The target is a PepSY domain-containing protein from Gammaproteobacteria.

Target sequence: MLLAALLLTSDAAALGNRQPEVTKEQATQLAQQRYPGKVLKVQTETRHYRVRLIQADGRVITVLVDNRTGRVERDEK

Starting antibody Fv, numbered sequentially along each chain: VH: QVQLVQSGAEVKKPGASVKLSCKASGYTFTHHALNWVRQAPGQGLEWIGRIVIVFDSTSYAQKFQGRATLTADESTSTAYMELSSLRSEDTAVYFCARGSDYDDNLSLAYWGQGTLVTVSS VL: DIQMTQSPSSLSASVGDRVTITCRASQSISNYLNWYQQKPGKAPKLLIYAADDLESGVPSRFSGSGSGTDFTLTISSLQPEDFATYYCQQDLSVPYTFGQGTKVEIK

The two are predicted to dock like this:
């Protein structure tokens, strides 16, 4: 699993430096599990990973993955 | 910078086939679908089909199912449409078009210049 | 198949007029509706996507509205370069059908 990677970063945060508990790779997998498609781009933001996917009908969608909880939602815009 | 450059005009007899090309540049070819749309003289726009290149997945309007074939060559960034069993009513300008970069839509933001296909006896 | 019906089929207007074109879908398409402008001998040009979002570079006198089955394209003050044919198109499900077009002509 990926728990070890998250633990490696938590001990370095002496001054309130918040470490994400979800990696970019995990976010990609979580996004694709909820919204099947091919990943085009992954952008790291302050609270989310922004994942762009092309779906089977050619539609491109944006999916947000919370970098702490891994919660997956469509960007509803 | 996105460009779609289409093959030249064709003149065909009824019963023949035509294969049109659409060469794409200025973007990652496999990251978008390509659509084919035609317009007969003095008429409106008619959607033919699309290919989602990364999946090699095609869909066609029912009217063209069995007559139209959409393909793509990733190595040359070129999409093709073949239309068989041509009739005079297939005389039209044929466009290729790429979807926009906007989220959750398939609006056609980029168009080729069109290819006139004339079918006459 | 989702049928798209535009109204009117043609209209005559003067520079400066407010022009309204409607598009009706045979079933709900939410906001999956696009508008295009086409001039003779040219490829269509995207104006509006997602019912009411303006394509980059399109003048603000163009606006879209509606959702579900009834949609409107409005040109607030018609300009000489706006004399063209306008098409709606749904992009919810294949086939991605176009309306029959509305020709806007000089009066």
């Amino acid at each position: 699993m990926l728990l070890a990677a998250l633990l490696l970063t938590s001990d370095a945060a002496a001054l309130g430096n918040r470490q994400p508990e979800v990696t970019k790779e995990q976010a990609t997998q979580l996004a694709q599990q909820r919204y099947p498609g091919k990943v085009l781009k992954v952008q790291t933001e302050t609270r989310h990973y922004r994942v762009r996917l092309i779906q089977a009908d050619g539609r491109v969608i944006t999916v947000l993955v919370d970098n702490r909880t891994g919660r997956v939602e469509r960007d509803e815009k | 910078q996105v460009q779609l450059v289409q093959s030249g005009a064709e003149v065909k007899k009824p019963g023949a086939s035509v294969k049109l090309s659409c060469k794409a540049s200025g973007y990652t070819f496999t990251h978008h679908a390509l659509n084919w749309v035609r317009q007969a003289p003095g008429q409106g726009l008619e959607w033919i089909g699309r290919i989602v290149i990364v999946f090699d997945s095609t869909s066609y309007a029912q009217k063209f199912q069995g007559r139209a074939t959409l393909t793509a060559d990733e190595s040359t960034s070129t999409a093709y449409m073949e239309l068989s069993s041509l009739r005079s009513e297939d005389t039209a300008v044929y466009f290729c078009a790429r979807g926009s970069d906007y989220d959750d839509n398939l609006s056609l933001a980029y168009w080729g210049q069109g290819t006139l296909v004339t079918v006459s006896s | 198949d989702i049928q798209m019906t535009q109204s009117p089929s043609s209209l005559s207007a003067s520079v400066g007029d407010r022009v309204t074109i409607t598009c009706r879908a045979s079933q709900s398409i939410s906001n999956y509706l696009n508008w295009y402008q086409q001039k003779p001998g040219k490829a269509p040009k995207l104006l509006i996507y997602a019912a009411d979002d303006l394509e980059s570079g399109v003048p603000s006198r163009f606006s879209g509205s509606g959702s579900g089955t009834d949609f409107t394209l409005t040109i607030s003050s018609l300009q000489p370069e706006d004399f063209a044919t306008y098409y709606c198109q749904q992009d919810l499900s294949v086939p991605y059908t176009f309306g029959q077009g509305t020709k806007v002509e000089i009066k």

All structures and binding effects described here are computed predictions, not laboratory measurements.

## Design 1

Heavy His32Gln/light Tyr96Phe replaces residues that graze target Ile54 and target Asp57 and Arg59, respectively. The predicted call is that binding is down, so the starting design remains the baseline. Gln32 only brushes target Ile54 and Val60, while Phe96, lacking the hydroxyl, keeps no steady contact.

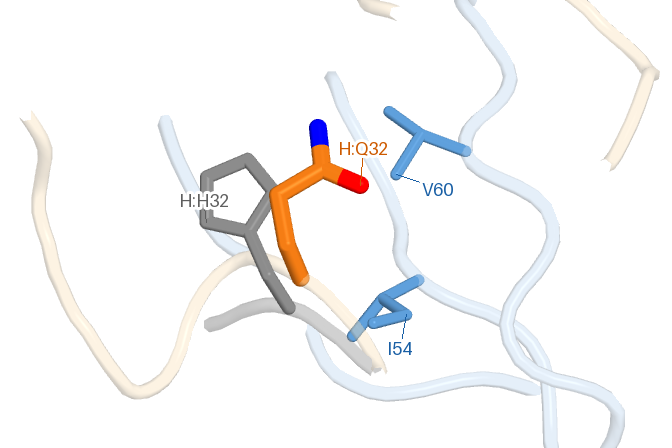
Heavy His32Gln near target Ile54 and Val60, with the old side chain gray, the new one orange and target residues blue. In every panel, a dashed line is a polar contact in that particular model; only those that persist from model to model count as bonds in the text.

## Design 2

Heavy Asp103Asn/Asp104Gln accompanies light Tyr96Lys. Both CDR-H3 aspartates form salt bridges with target Arg74, and Asp103 also with Arg52. The predicted direction is downward, and the baseline stands. The amides hydrogen-bond to these arginines, but Lys96 sits near target Arg59. Lost charge pairing and added repulsion may both contribute.

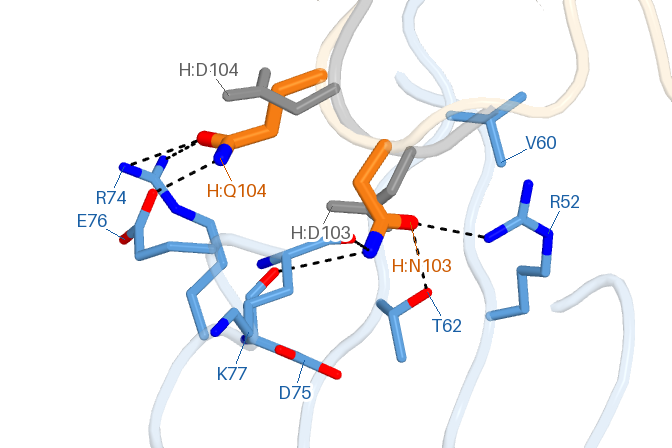
Heavy Asp103Asn/Asp104Gln with target Arg52, Thr62 and Arg74.

## Design 3

Heavy Phe55Tyr/light Asp91Trp changes a ring lying against target Gly37, Lys38 and Ile54 through Ala56, and a residue whose backbone hydrogen-bonds to target Arg59. This variant is expected to bind more loosely and is dropped. Tyr55 adds hydrogen bonds to the target backbone, and Trp91 leans on Arg59, but light Tyr32 loses that arginine. Removing an acid near Arg59 may outweigh the gains.

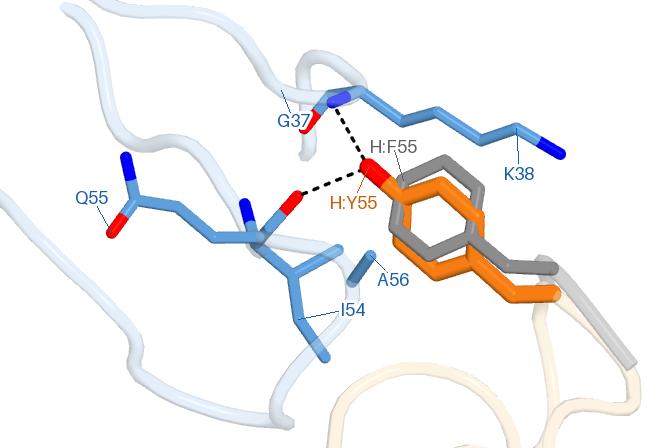
Heavy Phe55Tyr with target Gly37, Lys38 and Ile54 through Ala56.

## Design 4

In heavy His32Ile/Val54Phe, the original residues skim target Ile54 and rest on target Lys38, respectively. Modelled binding moves downward, leaving the baseline unchanged. Ile32 remains peripheral, while Phe54 gains a backbone hydrogen bond to Lys38 and reaches target Leu40 and Ile54. These added contacts do not explain the decline.

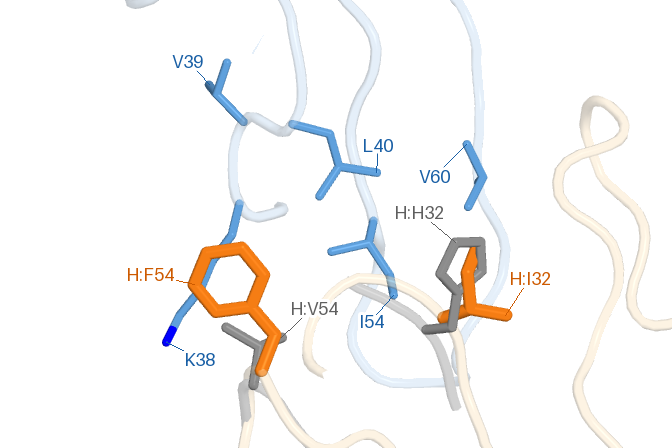
Heavy His32Ile/Val54Phe with target Lys38, Leu40, Ile54 and Val60.

## Design 5

Heavy Phe55Met/Ser57Gly/Asp104Tyr alters the CDR-H2 ring, a serine grazing target Ala56, and an acid paired with target Arg74. The predicted call is roughly flat, and the baseline is kept. Met55 covers the same patch, while Gly57 has no steady contact. Tyr104 retains backbone hydrogen bonding with target Val60 and lies against Arg59, Ile61 and Arg74, perhaps offsetting the lost salt bridge.

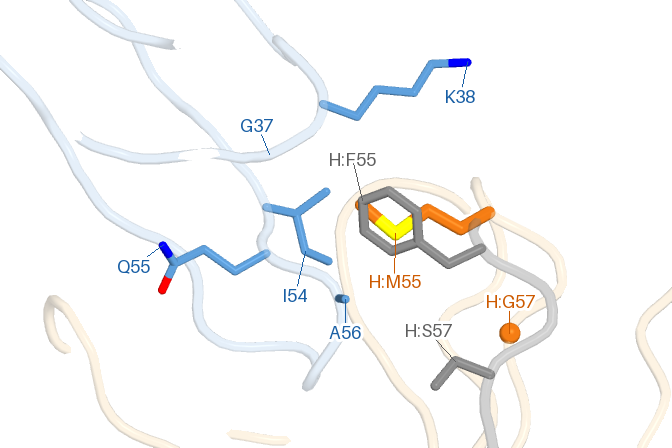
Heavy Phe55Met/Ser57Gly with target Gly37, Lys38 and Ile54 through Ala56.

## Design 6

Heavy Val52Gln/light Tyr96Leu replaces a valine nestled against target Ile54, Asp57 and Gly58, along with the peripheral tyrosine. The predicted direction is sharply downward, and neither substitution is kept. The complex cannot be placed reliably, so new contacts are unknown. A longer, polar side chain may fit poorly against this target loop.

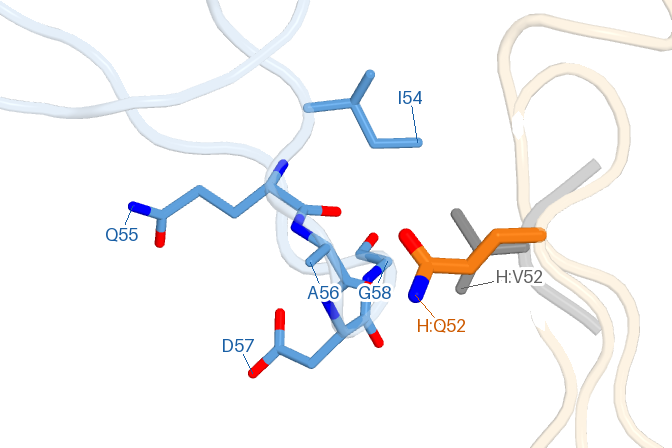
Heavy Val52Gln laid onto the baseline pose, beside target Ile54 through Gly58.

## Design 7

Heavy Arg50Lys/Asn105Trp changes an arginine that rests on target Asp57 and hydrogen-bonds to its backbone, plus an asparagine grazing target Arg59. The variant is expected to bind more loosely and is set aside. Lys50 keeps the hydrogen bond but not the packing, suggesting that arginine's broad guanidinium fits better. Trp105 still only skims Arg59.

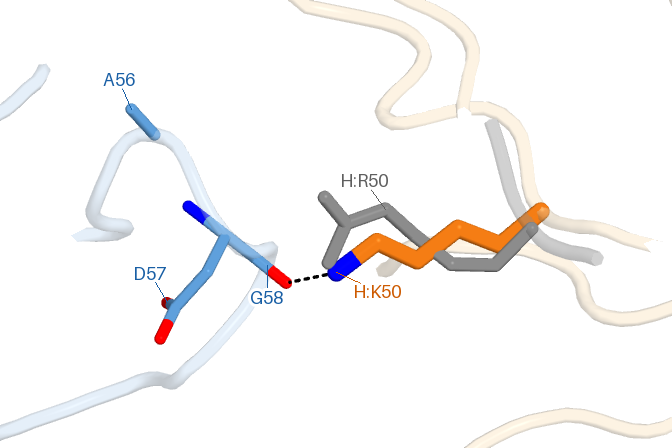
Heavy Arg50Lys beside target Ala56, Asp57 and Gly58.

## Design 8

Heavy Ser57Met/light Asp91Ala replaces residues that brush target Ala56 and hydrogen-bond to target Arg59, respectively. Modelled binding falls below the baseline, which stays. Met57 settles on Ala56 and Ala91 retains the backbone bond, but heavy Asp103 loses its hold on target Ile61 and Thr62. That loss, or the missing acid near Arg59, may be responsible.

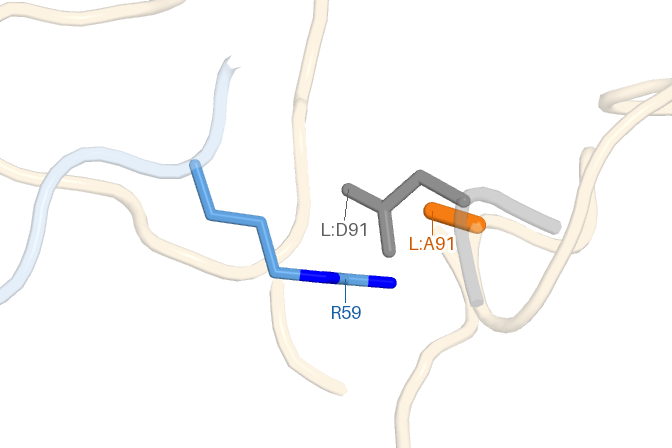
Light Asp91Ala beside target Arg59.

## Design 9

Heavy Val52Asn/Asn105Gln changes the valine against target Ile54, Asp57 and Gly58, and the asparagine near target Arg59. The predicted call is steeply down, so the baseline holds. No dependable binding arrangement emerges. Both polar replacements of Val52 share this result, suggesting a need for a compact nonpolar residue, although neither is tested alone.

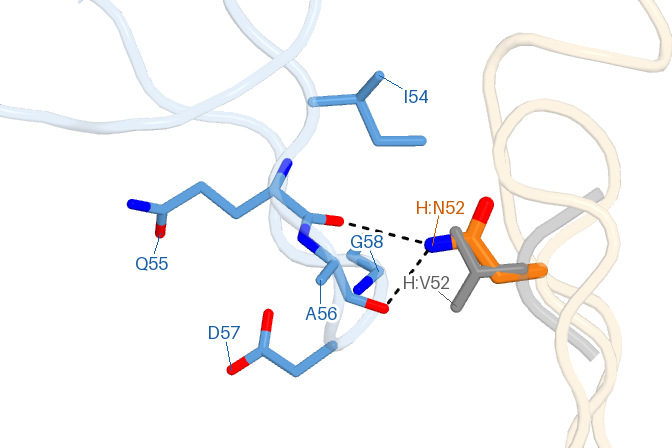
Heavy Val52Asn with target Ile54 through Gly58.

## Design 10

Heavy Asn105Ser/light Tyr32Ser shrinks two neighbors of target Arg59: the asparagine grazes it and the tyrosine lies against it. The predicted direction is upward, and this design becomes the baseline. Ser105 stays marginal and light Ser32 loses contact, while heavy Asp101 gains a salt bridge with target Arg52. Smaller side chains may let CDR-H3 settle more favorably.

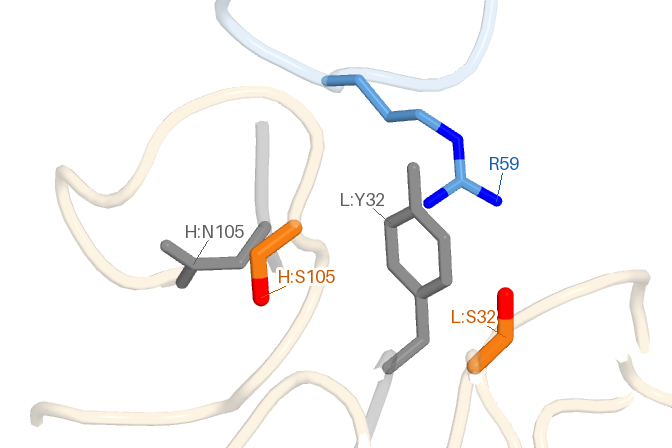
Heavy Asn105Ser/light Tyr32Ser around target Arg59.

## Design 11

Heavy Leu106Tyr/light Asp91Trp replaces a leucine resting on target Gly58 and Arg59, and the aspartate whose backbone bonds to Arg59. The variant is expected to bind far more loosely and is discarded. Tyr106 touches only Gly58, while Trp91 lies against Arg59. Heavy Asp101 loses its salt bridge, and heavy Asp103 pairs with target Arg52 instead of Arg74. Two large rings may crowd this region.

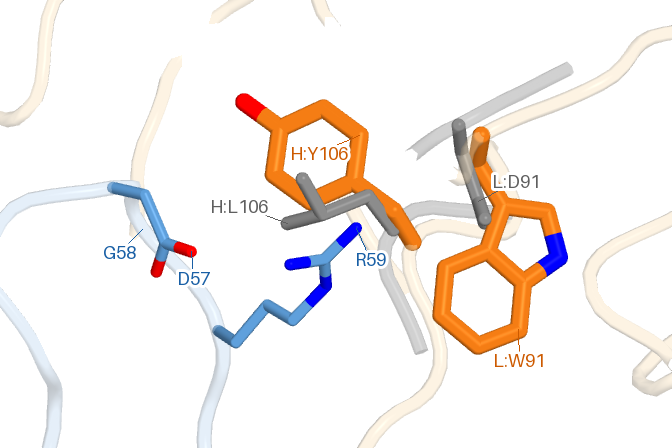
Heavy Leu106Tyr/light Asp91Trp with target Asp57, Gly58 and Arg59.

## Design 12

Heavy His32Arg/Val54Ile changes the histidine skimming target Ile54 and the valine now touching target Lys38 and Ile54. Modelled binding moves upward, and both substitutions enter the baseline. Heavy Ile54 keeps those contacts and adds a backbone hydrogen bond to Lys38, as phenylalanine does in Design 4. Arg32 packs against target Val60, which glutamine and isoleucine only brush. Its reach may outweigh both its proximity to target Arg52 and the loss of heavy Asp101's salt bridge.

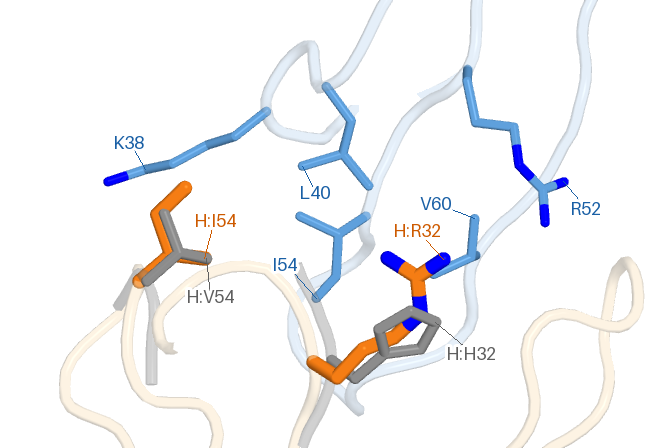
Heavy His32Arg/Val54Ile with target Lys38, Arg52, Ile54 and Val60.

## Design 13

Heavy Thr28Ile/Ser100Pro accompanies light Asn31Ser, at positions lacking steady target contact. The predicted call is that binding is up, making this the baseline. The new residues also stay off the target. Heavy Asp103 gains contact with target Val60 but loses its Arg74 salt bridge, and a backbone bond to target Arg59 appears at heavy Asp104 as one disappears at light Leu92. The effect is probably indirect, perhaps through proline stiffening CDR-H3.

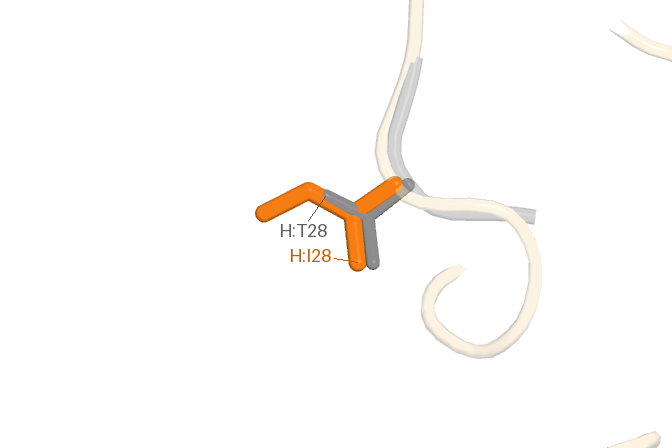
Heavy Thr28Ile, with no target residue close enough to draw.

## Design 14

Heavy Arg50Asn/Asp103Trp removes the arginine holding target Asp57 and the acid engaging target Arg52 and Val60 through Thr62. The predicted direction is downward, and the baseline stands. Asn50 merely grazes Asp57, Trp103 only skims target Val60 and Lys77, and heavy Asp104 loses its backbone pairing with Val60. Losing these polar anchors probably explains the decline.

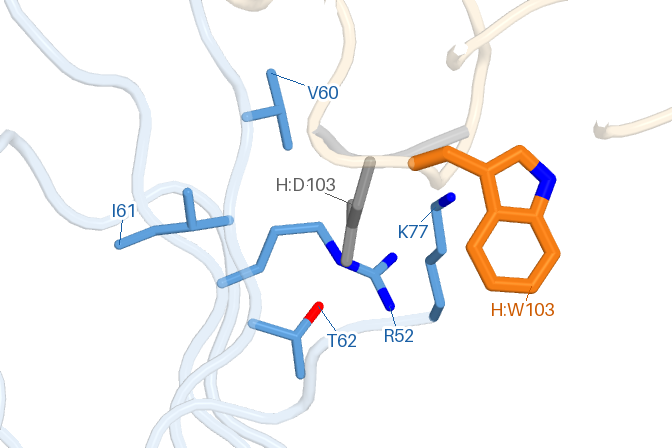
Heavy Asp103Trp with target Arg52, Val60 through Thr62, and Lys77.

## Design 15

Heavy Tyr102Lys/Asp104Glu changes a tyrosine brushing target Arg52 and the acid bonded to target Arg59, Val60 and Arg74. The variant is expected to bind about as before and is not retained. Lys102 stays peripheral, while Glu104 preserves those bonds and also touches target Glu76, so the extra length appears tolerated.

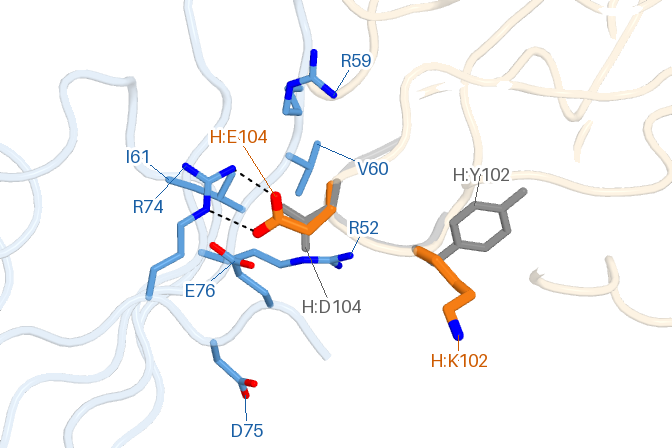
Heavy Tyr102Lys/Asp104Glu with target Arg52, Arg59, Val60, Arg74 and Glu76.

## Final design and target preferences

Design 13 is the best overall, carrying heavy Thr28Ile/His32Arg/Val54Ile/Ser100Pro/Asn105Ser and light Asn31Ser/Tyr32Ser. It has a confidently modelled interface and is predicted to bind far better than the start.

Final sequence: VH: QVQLVQSGAEVKKPGASVKLSCKASGYIFTHRALNWVRQAPGQGLEWIGRIVIIFDSTSYAQKFQGRATLTADESTSTAYMELSSLRSEDTAVYFCARGPDYDDSLSLAYWGQGTLVTVSS VL: DIQMTQSPSSLSASVGDRVTITCRASQSISSSLNWYQQKPGKAPKLLIYAADDLESGVPSRFSGSGSGTDFTLTISSLQPEDFATYYCQQDLSVPYTFGQGTKVEIK

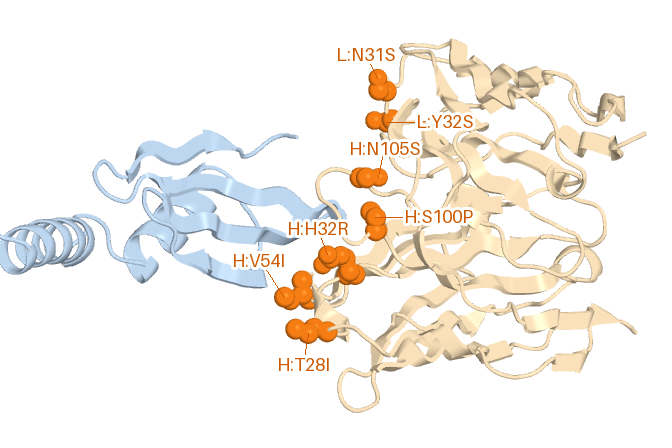
The final complex, with the target pale blue, the binder pale orange and side chains differing from the start as orange spheres.

Because substitutions come in groups, individual preferences are inferences. Against the target's basic strands, the predictions favor heavy Asp103 pairing with Arg52 and hydrogen-bonding to Thr62. Heavy position 104 pairs its backbone with target Val60 and accepts aspartate, glutamate or tyrosine beside Arg74.

Around the target's Asp57 loop, they favor heavy Arg50, compact nonpolar Val52 and Leu106. On the adjoining Lys38 patch, they favor heavy Ile54 and a hydrophobic phenylalanine or methionine at heavy 55. Heavy Arg32 reaching target Val60 and small serines at heavy 105 and light 32 also accompany predicted gains.

The predictions disfavor polar residues at heavy 52, replacing heavy Arg50, heavy Asp103 or light Asp91, and crowding target Arg59 with large rings at heavy 106 and light 91.